The target is a VapC family toxin from a type II toxin-antitoxin system of Glycomyces: MTDGLELSALGLLDTCTVIDFSEIDRAHLPKISAVCTITMAELEAGPHAARDDTAEEVRRRQRLQWAQVSFPDPLPFDRQAAATYGSAHLLYLSAGRKPRKFFADLLIASVAIANQLPLYTRNAKDFEPLRSMLDIREV

The starting design is a minibinder of 63 residues: SEKDMTMAEVIEAYIRNSHGLTISIIRILIRAAKHSPHVTGQLTEDERRRLVAQLEEALRRAQ

Folding the sequences together gives this model.
């Protein structure tokens, strides 16, 4: 045990942070970046959502390919993450927010909490109800 | 505090706590130590080889 040390060199990026990765100052990102399977699913959907805009579809396909190479071992949404989700859901309800409106965010946050990772996000306000369970870092 | 630790010390701390790490996290650490310029640039060759070997052993134990 590292007695009083907080291990935070590894951080989980939310989907928006992955999308903006090249625009974010490296000093504000974790030393070692991880993503989860929920983010990969969102990136997989990206090109199809833009199918009526060829230039945007190509950009999103290139982003997906870059992410697949950069993050070949995404953290799964597993049983521990599923168990965590109930507490996260309750915290959103208690804060007067609709969990369904933040569903993907809550799934990603649950992976971060279950793995004891700080979450890196462009939108810290979206995660504010979870501060009691989650180290939120805005970038 | 993590800001006062070298990259080698950070990875060593993860290795000491590897019993609580998932296979996915251990694999992320291995790939970072082997291939991430930000991580590899902060390790000597001897540190990198030693740490990768220790992480690979932790991976074998977790499988």

The site takes in the target's helical stretch from Leu5 to Ala9, strand residues Leu10 and Ile32, and loop residues such as Lys31, Pro72, Asp73 and Leu75. The binder's first helix lies against the target's N-terminal segment, its second reaches across to Leu75, and its third meets Lys31 and Ile32.

All structures and changes in binding here are computed rather than measured. Each trial alters the incumbent, the best binder design so far, and its substitutions are carried forward only if predicted binding improves.

## Trial 1: position 14

What is the net effect on binding of changing tyrosine 14 to isoleucine? A predicted loss. From the binder's first helix, Tyr14 rests against the target's Leu7 and hydrogen bonds to the backbone of Leu10. Isoleucine only grazes the target's Glu6 and Ala9, and the binder shifts position. The shorter, branched side chain probably cannot fill the space the ring occupies.

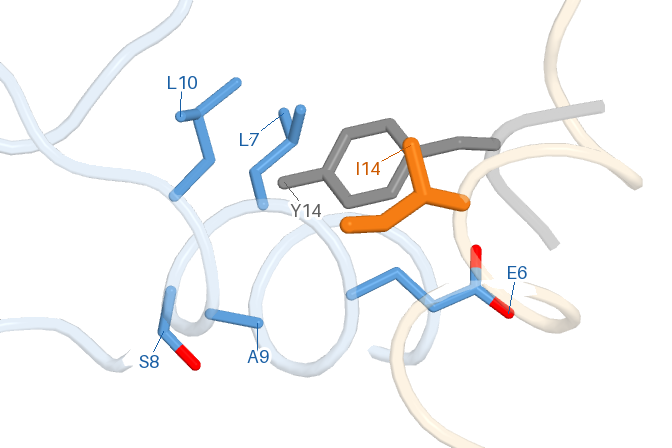
Tyrosine 14 to isoleucine, with the old side chain gray, the new one orange and target residues Glu6 to Leu10 blue. Each close-up shows one of several predicted models, with close polar atoms joined by dashes; some don't hold up in repeat predictions, and the text doesn't count them.

## Trial 2: positions 27 and 31

True or false: changing arginine 27 to tyrosine and arginine 31 to valine leaves the binder weaker than the incumbent. True, it is predicted to bind less well. Both arginines, on the second helix, meet the target's Asp73, with Arg31 forming a salt bridge. Tyrosine hardly reaches that aspartate, and valine keeps only the contact with the target's Pro72. Losing the charge pairing may matter, but neither substitution is tested alone.

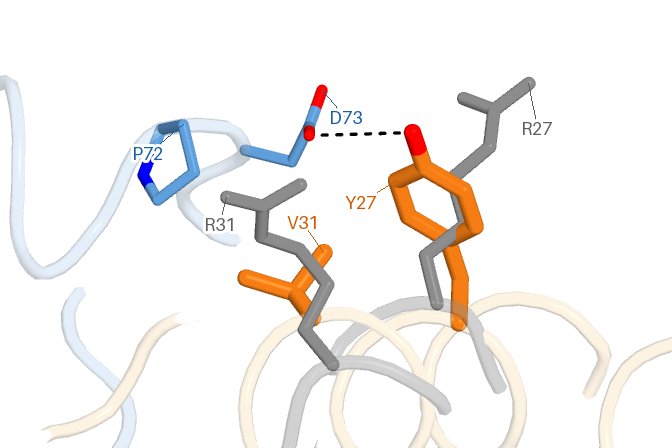
Arginine 31 to valine and arginine 27 to tyrosine, beside the target's Pro72 and Asp73.

## Trial 3: positions 13 and 25

Does changing alanine 13 to lysine and isoleucine 25 to alanine make a poorer binder? Yes, a far poorer one in the prediction. The binder's Ala13 only brushes the target's Leu7, whereas Ile25, on the second helix, nestles against the target's Leu10, Leu75 and Asn115. Removing that hydrophobic bulk is a plausible cause, though the variant cannot be placed reliably and its contacts are unknown.

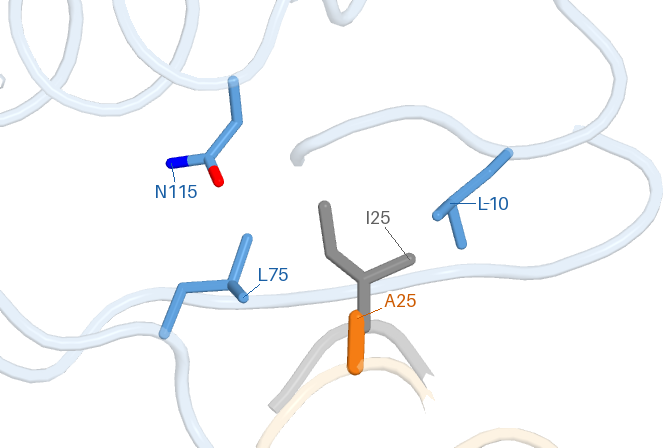
Isoleucine 25 to alanine, laid onto the incumbent's pose near the target's Leu10, Leu75 and Asn115.

## Trial 4: positions 14 and 17

Would you say that changing tyrosine 14 to leucine and asparagine 17 to aspartate pushes affinity up or down? Down, as modelled. Leucine touches the target's Glu6, giving up tyrosine's contact with Leu7 and its bond to the Leu10 backbone. Aspartate, a turn along the first helix, settles against the target's Thr2. The new contacts apparently fail to compensate, and either substitution could contribute.

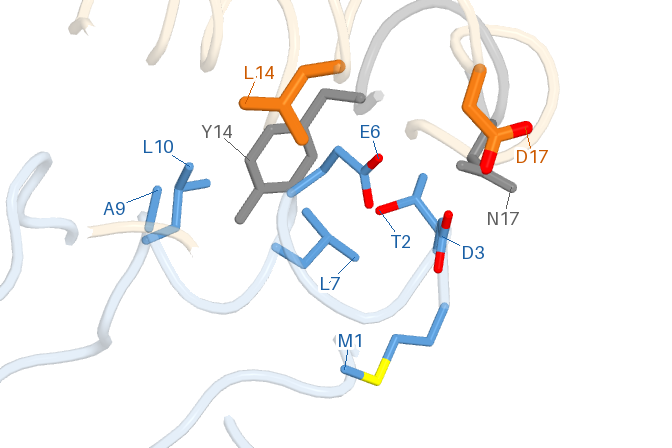
Tyrosine 14 to leucine and asparagine 17 to aspartate, with target residues including Thr2, Glu6, Leu7 and Leu10.

## Trial 5: position 17

Is changing asparagine 17 to aspartate alone predicted to strengthen or weaken binding? To weaken it. Asparagine skims the target's Met1 and Thr2, and aspartate skims Leu5, so the contacts explain little. A negative charge may be unwelcome near the target's Asp3 and Glu6. The previous loss therefore cannot be assigned wholly to leucine.

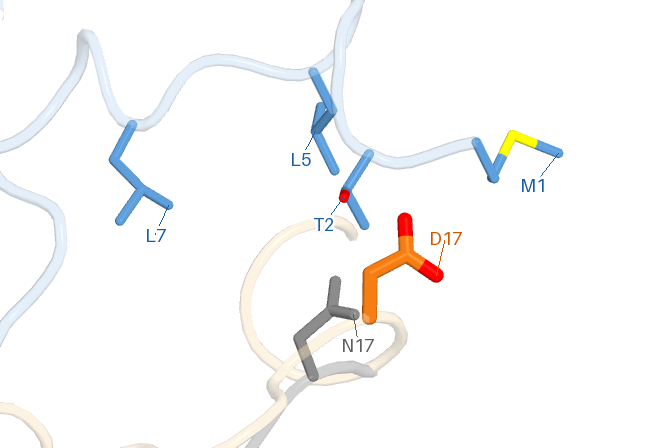
Asparagine 17 to aspartate, near the target's Met1, Thr2, Leu5 and Leu7.

## Trial 6: positions 2 and 31

What is the net effect of changing glutamate 2 to tryptophan and arginine 31 to alanine? A predicted gain in binding, and this variant becomes the incumbent. In the binder's opening loop, Glu2 lies against the target's Leu7 and Ser8. Tryptophan keeps the hydrogen bond to the Ser8 backbone and spreads over Ser8, Ala9, Pro30 and Lys31. The pose shifts, and the binder's Met5 gains a backbone hydrogen bond to the target's Lys31.

Alanine still touches the target's Pro72 but gives up the salt bridge to Asp73. The broad indole ring plausibly outweighs that loss, although the two effects are not separated.

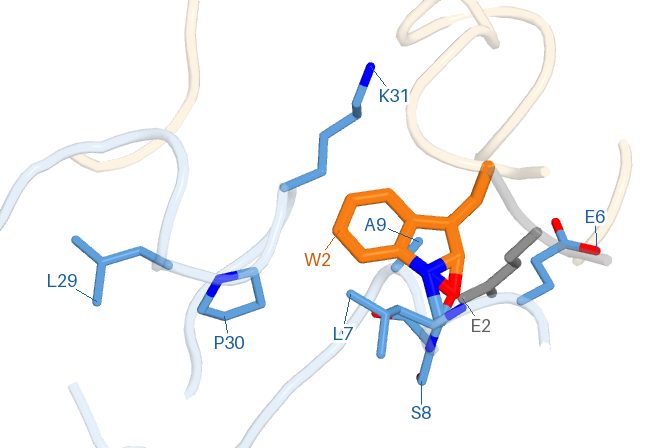
Glutamate 2 to tryptophan, with target residues including Ser8, Ala9, Pro30 and Lys31.

## Trial 7: positions 10 and 25

True or false: after changing valine 10 to leucine and isoleucine 25 to methionine, the binder no longer matches the incumbent. False; it is predicted to bind about as well. Leucine, on the first helix, keeps the target's Lys31 and adds Ala9. Methionine leaves the target's Leu10 and only brushes Asn115 and Leu117. Gains and losses may cancel, with both positions still hydrophobic.

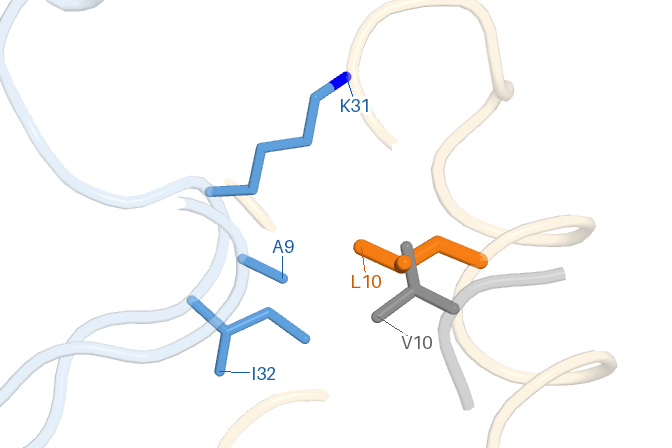
Valine 10 to leucine, beside the target's Ala9, Lys31 and Ile32.

## Trial 8: positions 14 and 24

Is the binder poorer for changing tyrosine 14 to histidine and serine 24 to aspartate? Yes, predicted binding is much poorer. Histidine touches the target's Leu10 but lacks tyrosine's bond to its backbone. Aspartate sits more closely than serine against the target's Leu75 and Pro76, bringing a negative charge near Asp78. Repulsion and the smaller, more polar ring could both be costly.

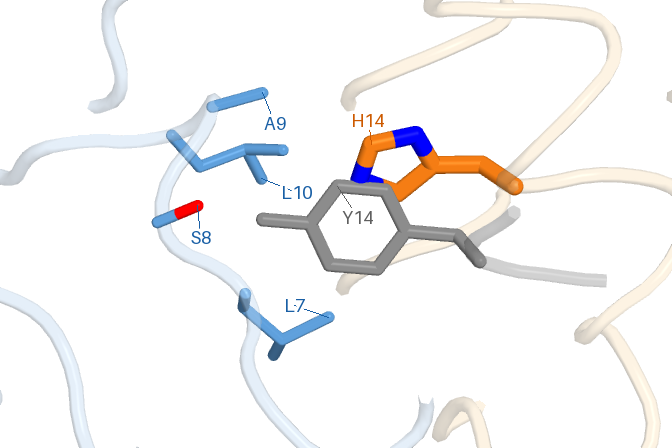
Tyrosine 14 to histidine, beside target residues Leu7 to Leu10.

## Trial 9: position 24

Should changing serine 24 to proline strengthen or weaken binding? It is predicted to strengthen it, and proline joins the incumbent. Serine hardly reaches the target's Leu75 and Pro76, while proline rests on Pro76. The binder's Pro37 also gains contact with the target's Phe21. Near the start of the second helix, where proline is more easily accommodated, its ring probably offers nonpolar contact without aspartate's charge.

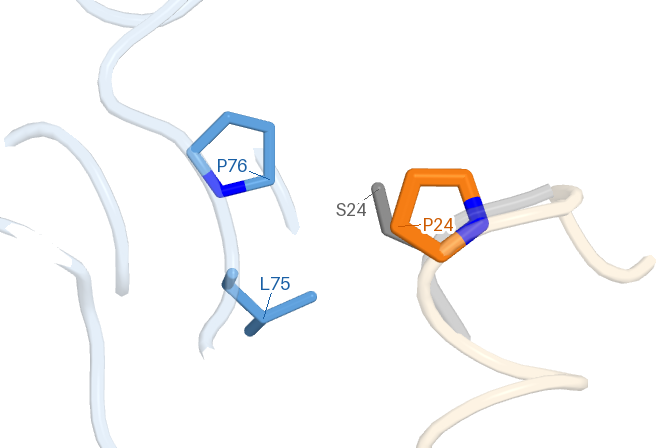
Serine 24 to proline, beside the target's Leu75 and Pro76.

## Trial 10: positions 10 and 38

What happens to binding overall on changing valine 10 to phenylalanine and histidine 38 to valine? A large predicted loss. Phenylalanine adds the target's Ala9 and Ile32 to the existing Lys31 contact, but the binder's Tyr14 loses its bond to the target's Leu10 backbone. On the third helix, valine largely gives up histidine's contacts with the target's Phe21 and Arg26. Crowding at one position and a gap at the other may share the blame.

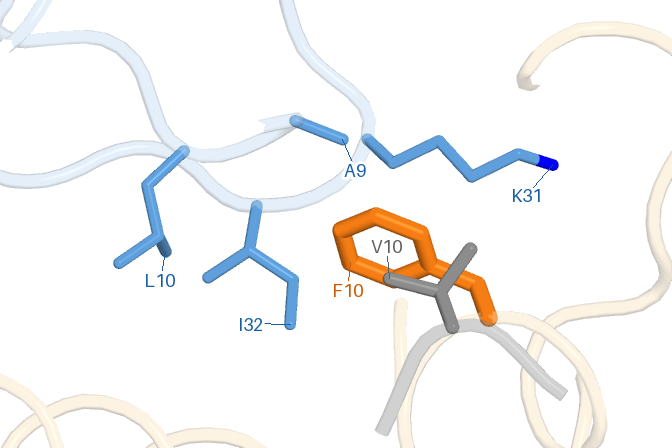
Valine 10 to phenylalanine, among the target's Ala9, Leu10, Lys31 and Ile32.

## Trial 11: position 14

Does changing tyrosine 14 to valine give a poorer binder than the incumbent? Yes, far poorer, as computed. Tyrosine here lies on the target's Leu7 and Ala9 and hydrogen bonds to the backbone of Leu7 and Leu10. Valine reaches only Glu6, and the binder's Val10 loses the target's Lys31. As with isoleucine, a short, branched side chain seems unable to span this site.

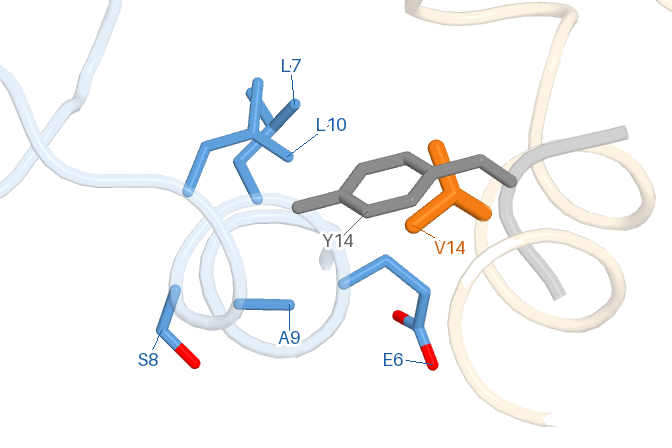
Tyrosine 14 to valine, beside target residues Glu6 to Leu10.

## Trial 12: positions 2 and 14

In your view, does changing tryptophan 2 to proline and tyrosine 14 to phenylalanine move affinity up or down? Neither way, the prediction suggests. Proline keeps the target's Ser8 and Ala9 and exchanges Lys31 for Leu5. Phenylalanine loses tyrosine's hydrogen bonds but lies against the target's Glu6 and Leu7, while the binder's Asn17 gains a bond to that glutamate. The ring may matter more than the hydroxyl, though compensation is possible.

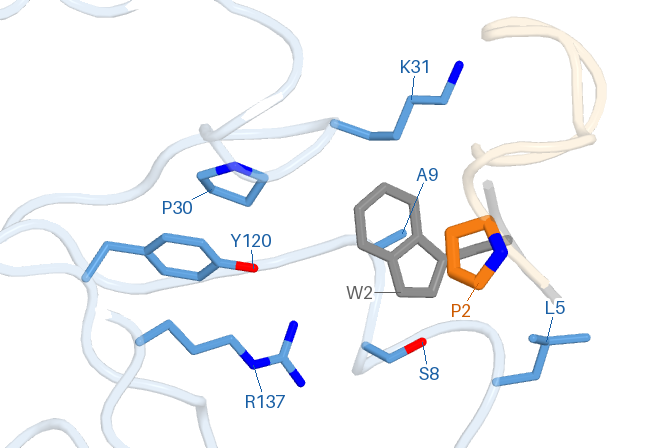
Tryptophan 2 to proline, with target residues including Leu5, Ser8, Ala9 and Lys31.

## Trial 13: positions 20 and 38

Is changing glycine 20 to arginine and histidine 38 to leucine expected to strengthen or weaken binding? The prediction is stronger binding, and both enter the incumbent. At the end of the first helix, glycine scarcely meets the target's Met1, whereas arginine lies against Leu7. Leucine keeps the target's Phe21 and trades Arg26 for Ser70 and Phe71, and the binder's Ser36 gains a hydrogen bond to that serine's backbone. A hydrophobic side chain plausibly suits these aromatic neighbors, but neither substitution can claim the gain alone.

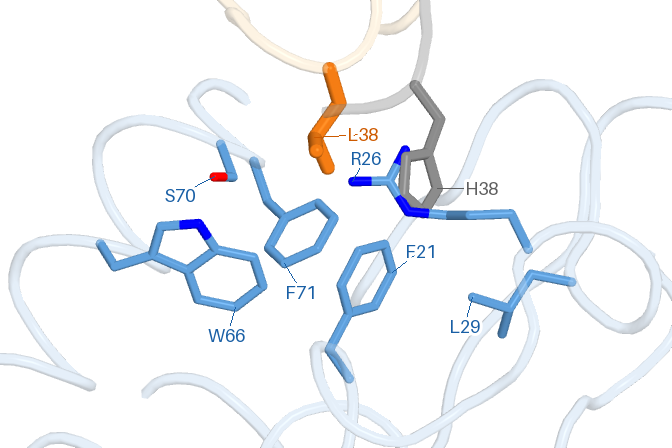
Histidine 38 to leucine, with target residues including Phe21, Arg26, Ser70 and Phe71.

## Trial 14: position 33

True or false: changing alanine 33 to valine loosens the binder's hold on the target. False; predicted binding is about the same. Neither side chain makes lasting contact with the target from this spot on the second helix, so the extra bulk presumably has little to act on.

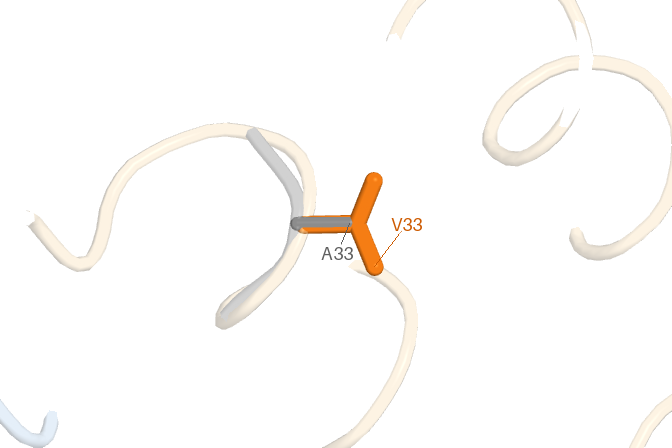
Alanine 33 to valine, with no target residue close enough to be drawn.

## Trial 15: positions 20 and 38

Is the variant that changes arginine 20 to glutamate and leucine 38 to glutamate a poorer binder? Yes, it is predicted to be far poorer. Position 20 loses the target's Leu7 and finds no stable partner. Position 38 leaves its seat on the target's Phe21, Ser70 and Phe71, merely grazing Phe21, Arg26 and Trp66. Carboxylates are costly to remove from water and probably suit neither nonpolar patch.

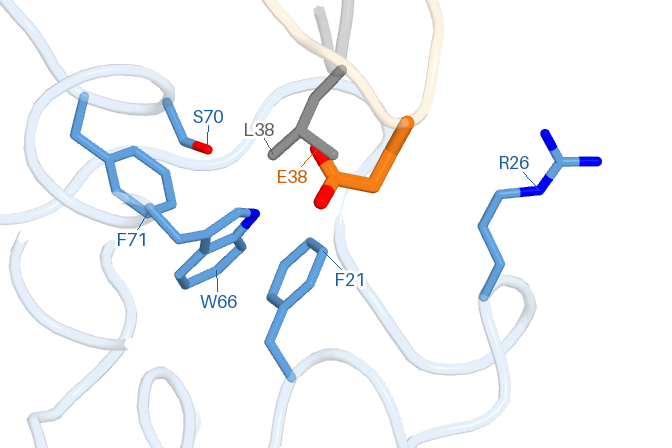
Leucine 38 to glutamate, near the target's Phe21, Arg26, Trp66, Ser70 and Phe71.

## Trial 16: positions 13 and 14

Which way do you think affinity moves on changing alanine 13 to lysine and tyrosine 14 to phenylalanine? Neither way appreciably, as modelled. Lysine touches the target's Glu6, as alanine does. Phenylalanine forfeits the hydrogen bonds to the target's backbone but fits against Leu7, Ala9 and Leu10, again pointing to the ring. Tolerance of lysine here also suggests that losing the binder's Ile25 is the larger problem in trial 3.

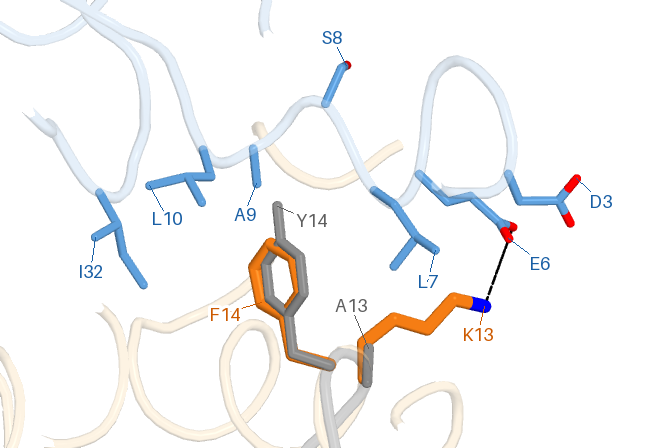
Tyrosine 14 to phenylalanine and alanine 13 to lysine, with target residues including Glu6, Leu7, Ala9 and Leu10.

## Trial 17: position 14

Is changing tyrosine 14 to threonine predicted to strengthen or weaken binding? To weaken it. Tyrosine bonds to the backbone of the target's Glu6, Ala9 and Leu10, while threonine only skims Glu6 and Leu10. The binder's Ile25 and Ile28 also lose the target's Leu10 and Ala34, respectively. A hydroxyl on so short a side chain appears to be no replacement for the ring.

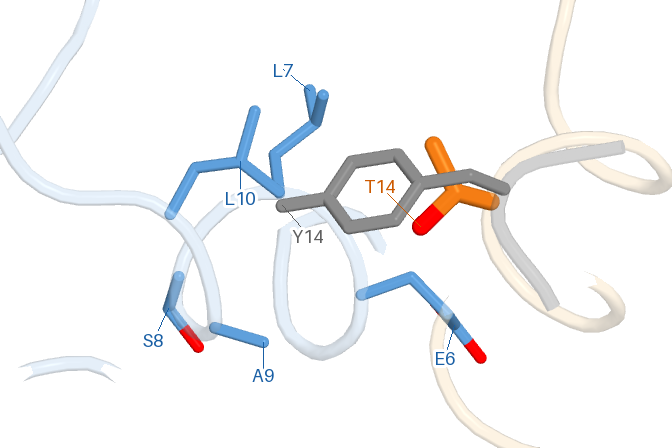
Tyrosine 14 to threonine, beside target residues Glu6 to Leu10.

## Trial 18: positions 17 and 42

What is the net effect of changing asparagine 17 to lysine and glutamine 42 to aspartate? A predicted loss of binding. Asparagine lightly touches the target's Glu6, and glutamine, on the third helix, its Lys31; neither replacement holds a contact. Such faint contacts hardly explain the result. The cost may be indirect, since the binder's Ala13 and Arg20 lose their contacts with the target's Glu6 and Leu7.

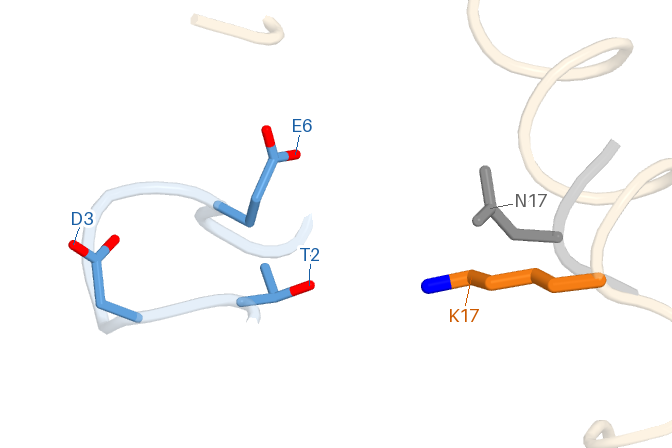
Asparagine 17 to lysine, near the target's Thr2, Asp3 and Glu6.

## The design and its target

The best design overall is the incumbent from trial 13: SWKDMTMAEVIEAYIRNSHRLTIPIIRILIAAAKHSPLVTGQLTEDERRRLVAQLEEALRRAQ

It carries Trp2, Arg20, Pro24, Ala31 and Leu38. It is predicted to bind far better than the start, with a confidently modelled interface.

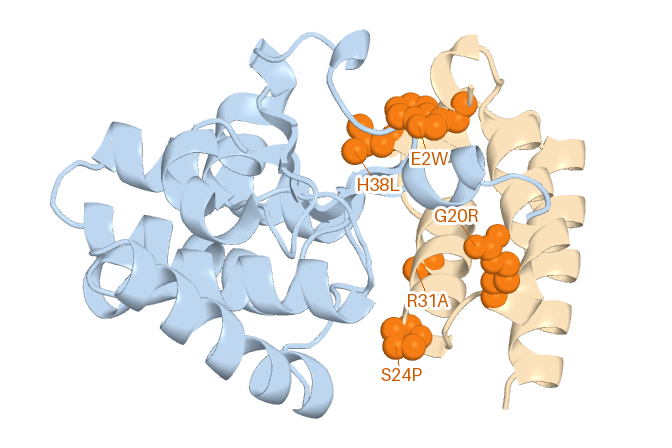
The whole final complex, with the target pale blue, the binder pale orange and the side chains that differ from the start as orange spheres.

The predictions favor a large aromatic side chain at binder position 14, against the target's Glu6 to Leu10. Tyrosine adds hydrogen bonds to the backbone, and variants with phenylalanine hold level. They also favor hydrophobic bulk at position 25, near the target's Leu10, and proline at 24, near its Pro76. Leucine at 38, against the target's Phe21 and Phe71, is favored together with arginine at 20, on its Leu7. Tryptophan at 2, over the target's Ala9 and Lys31, is favored together with alanine at 31, though proline at 2 appears tolerated.

The predictions disfavor short or aliphatic side chains at binder position 14 and aspartate at 17. On the less certain evidence of paired substitutions, they also argue against histidine at 14, alanine at 25, phenylalanine at 10 with valine at 38, and acidic residues at 20, 24 or 38. Overall, they favor well-fitted nonpolar contacts, supported by hydrogen bonds to the target's backbone, with no added negative charge facing the site.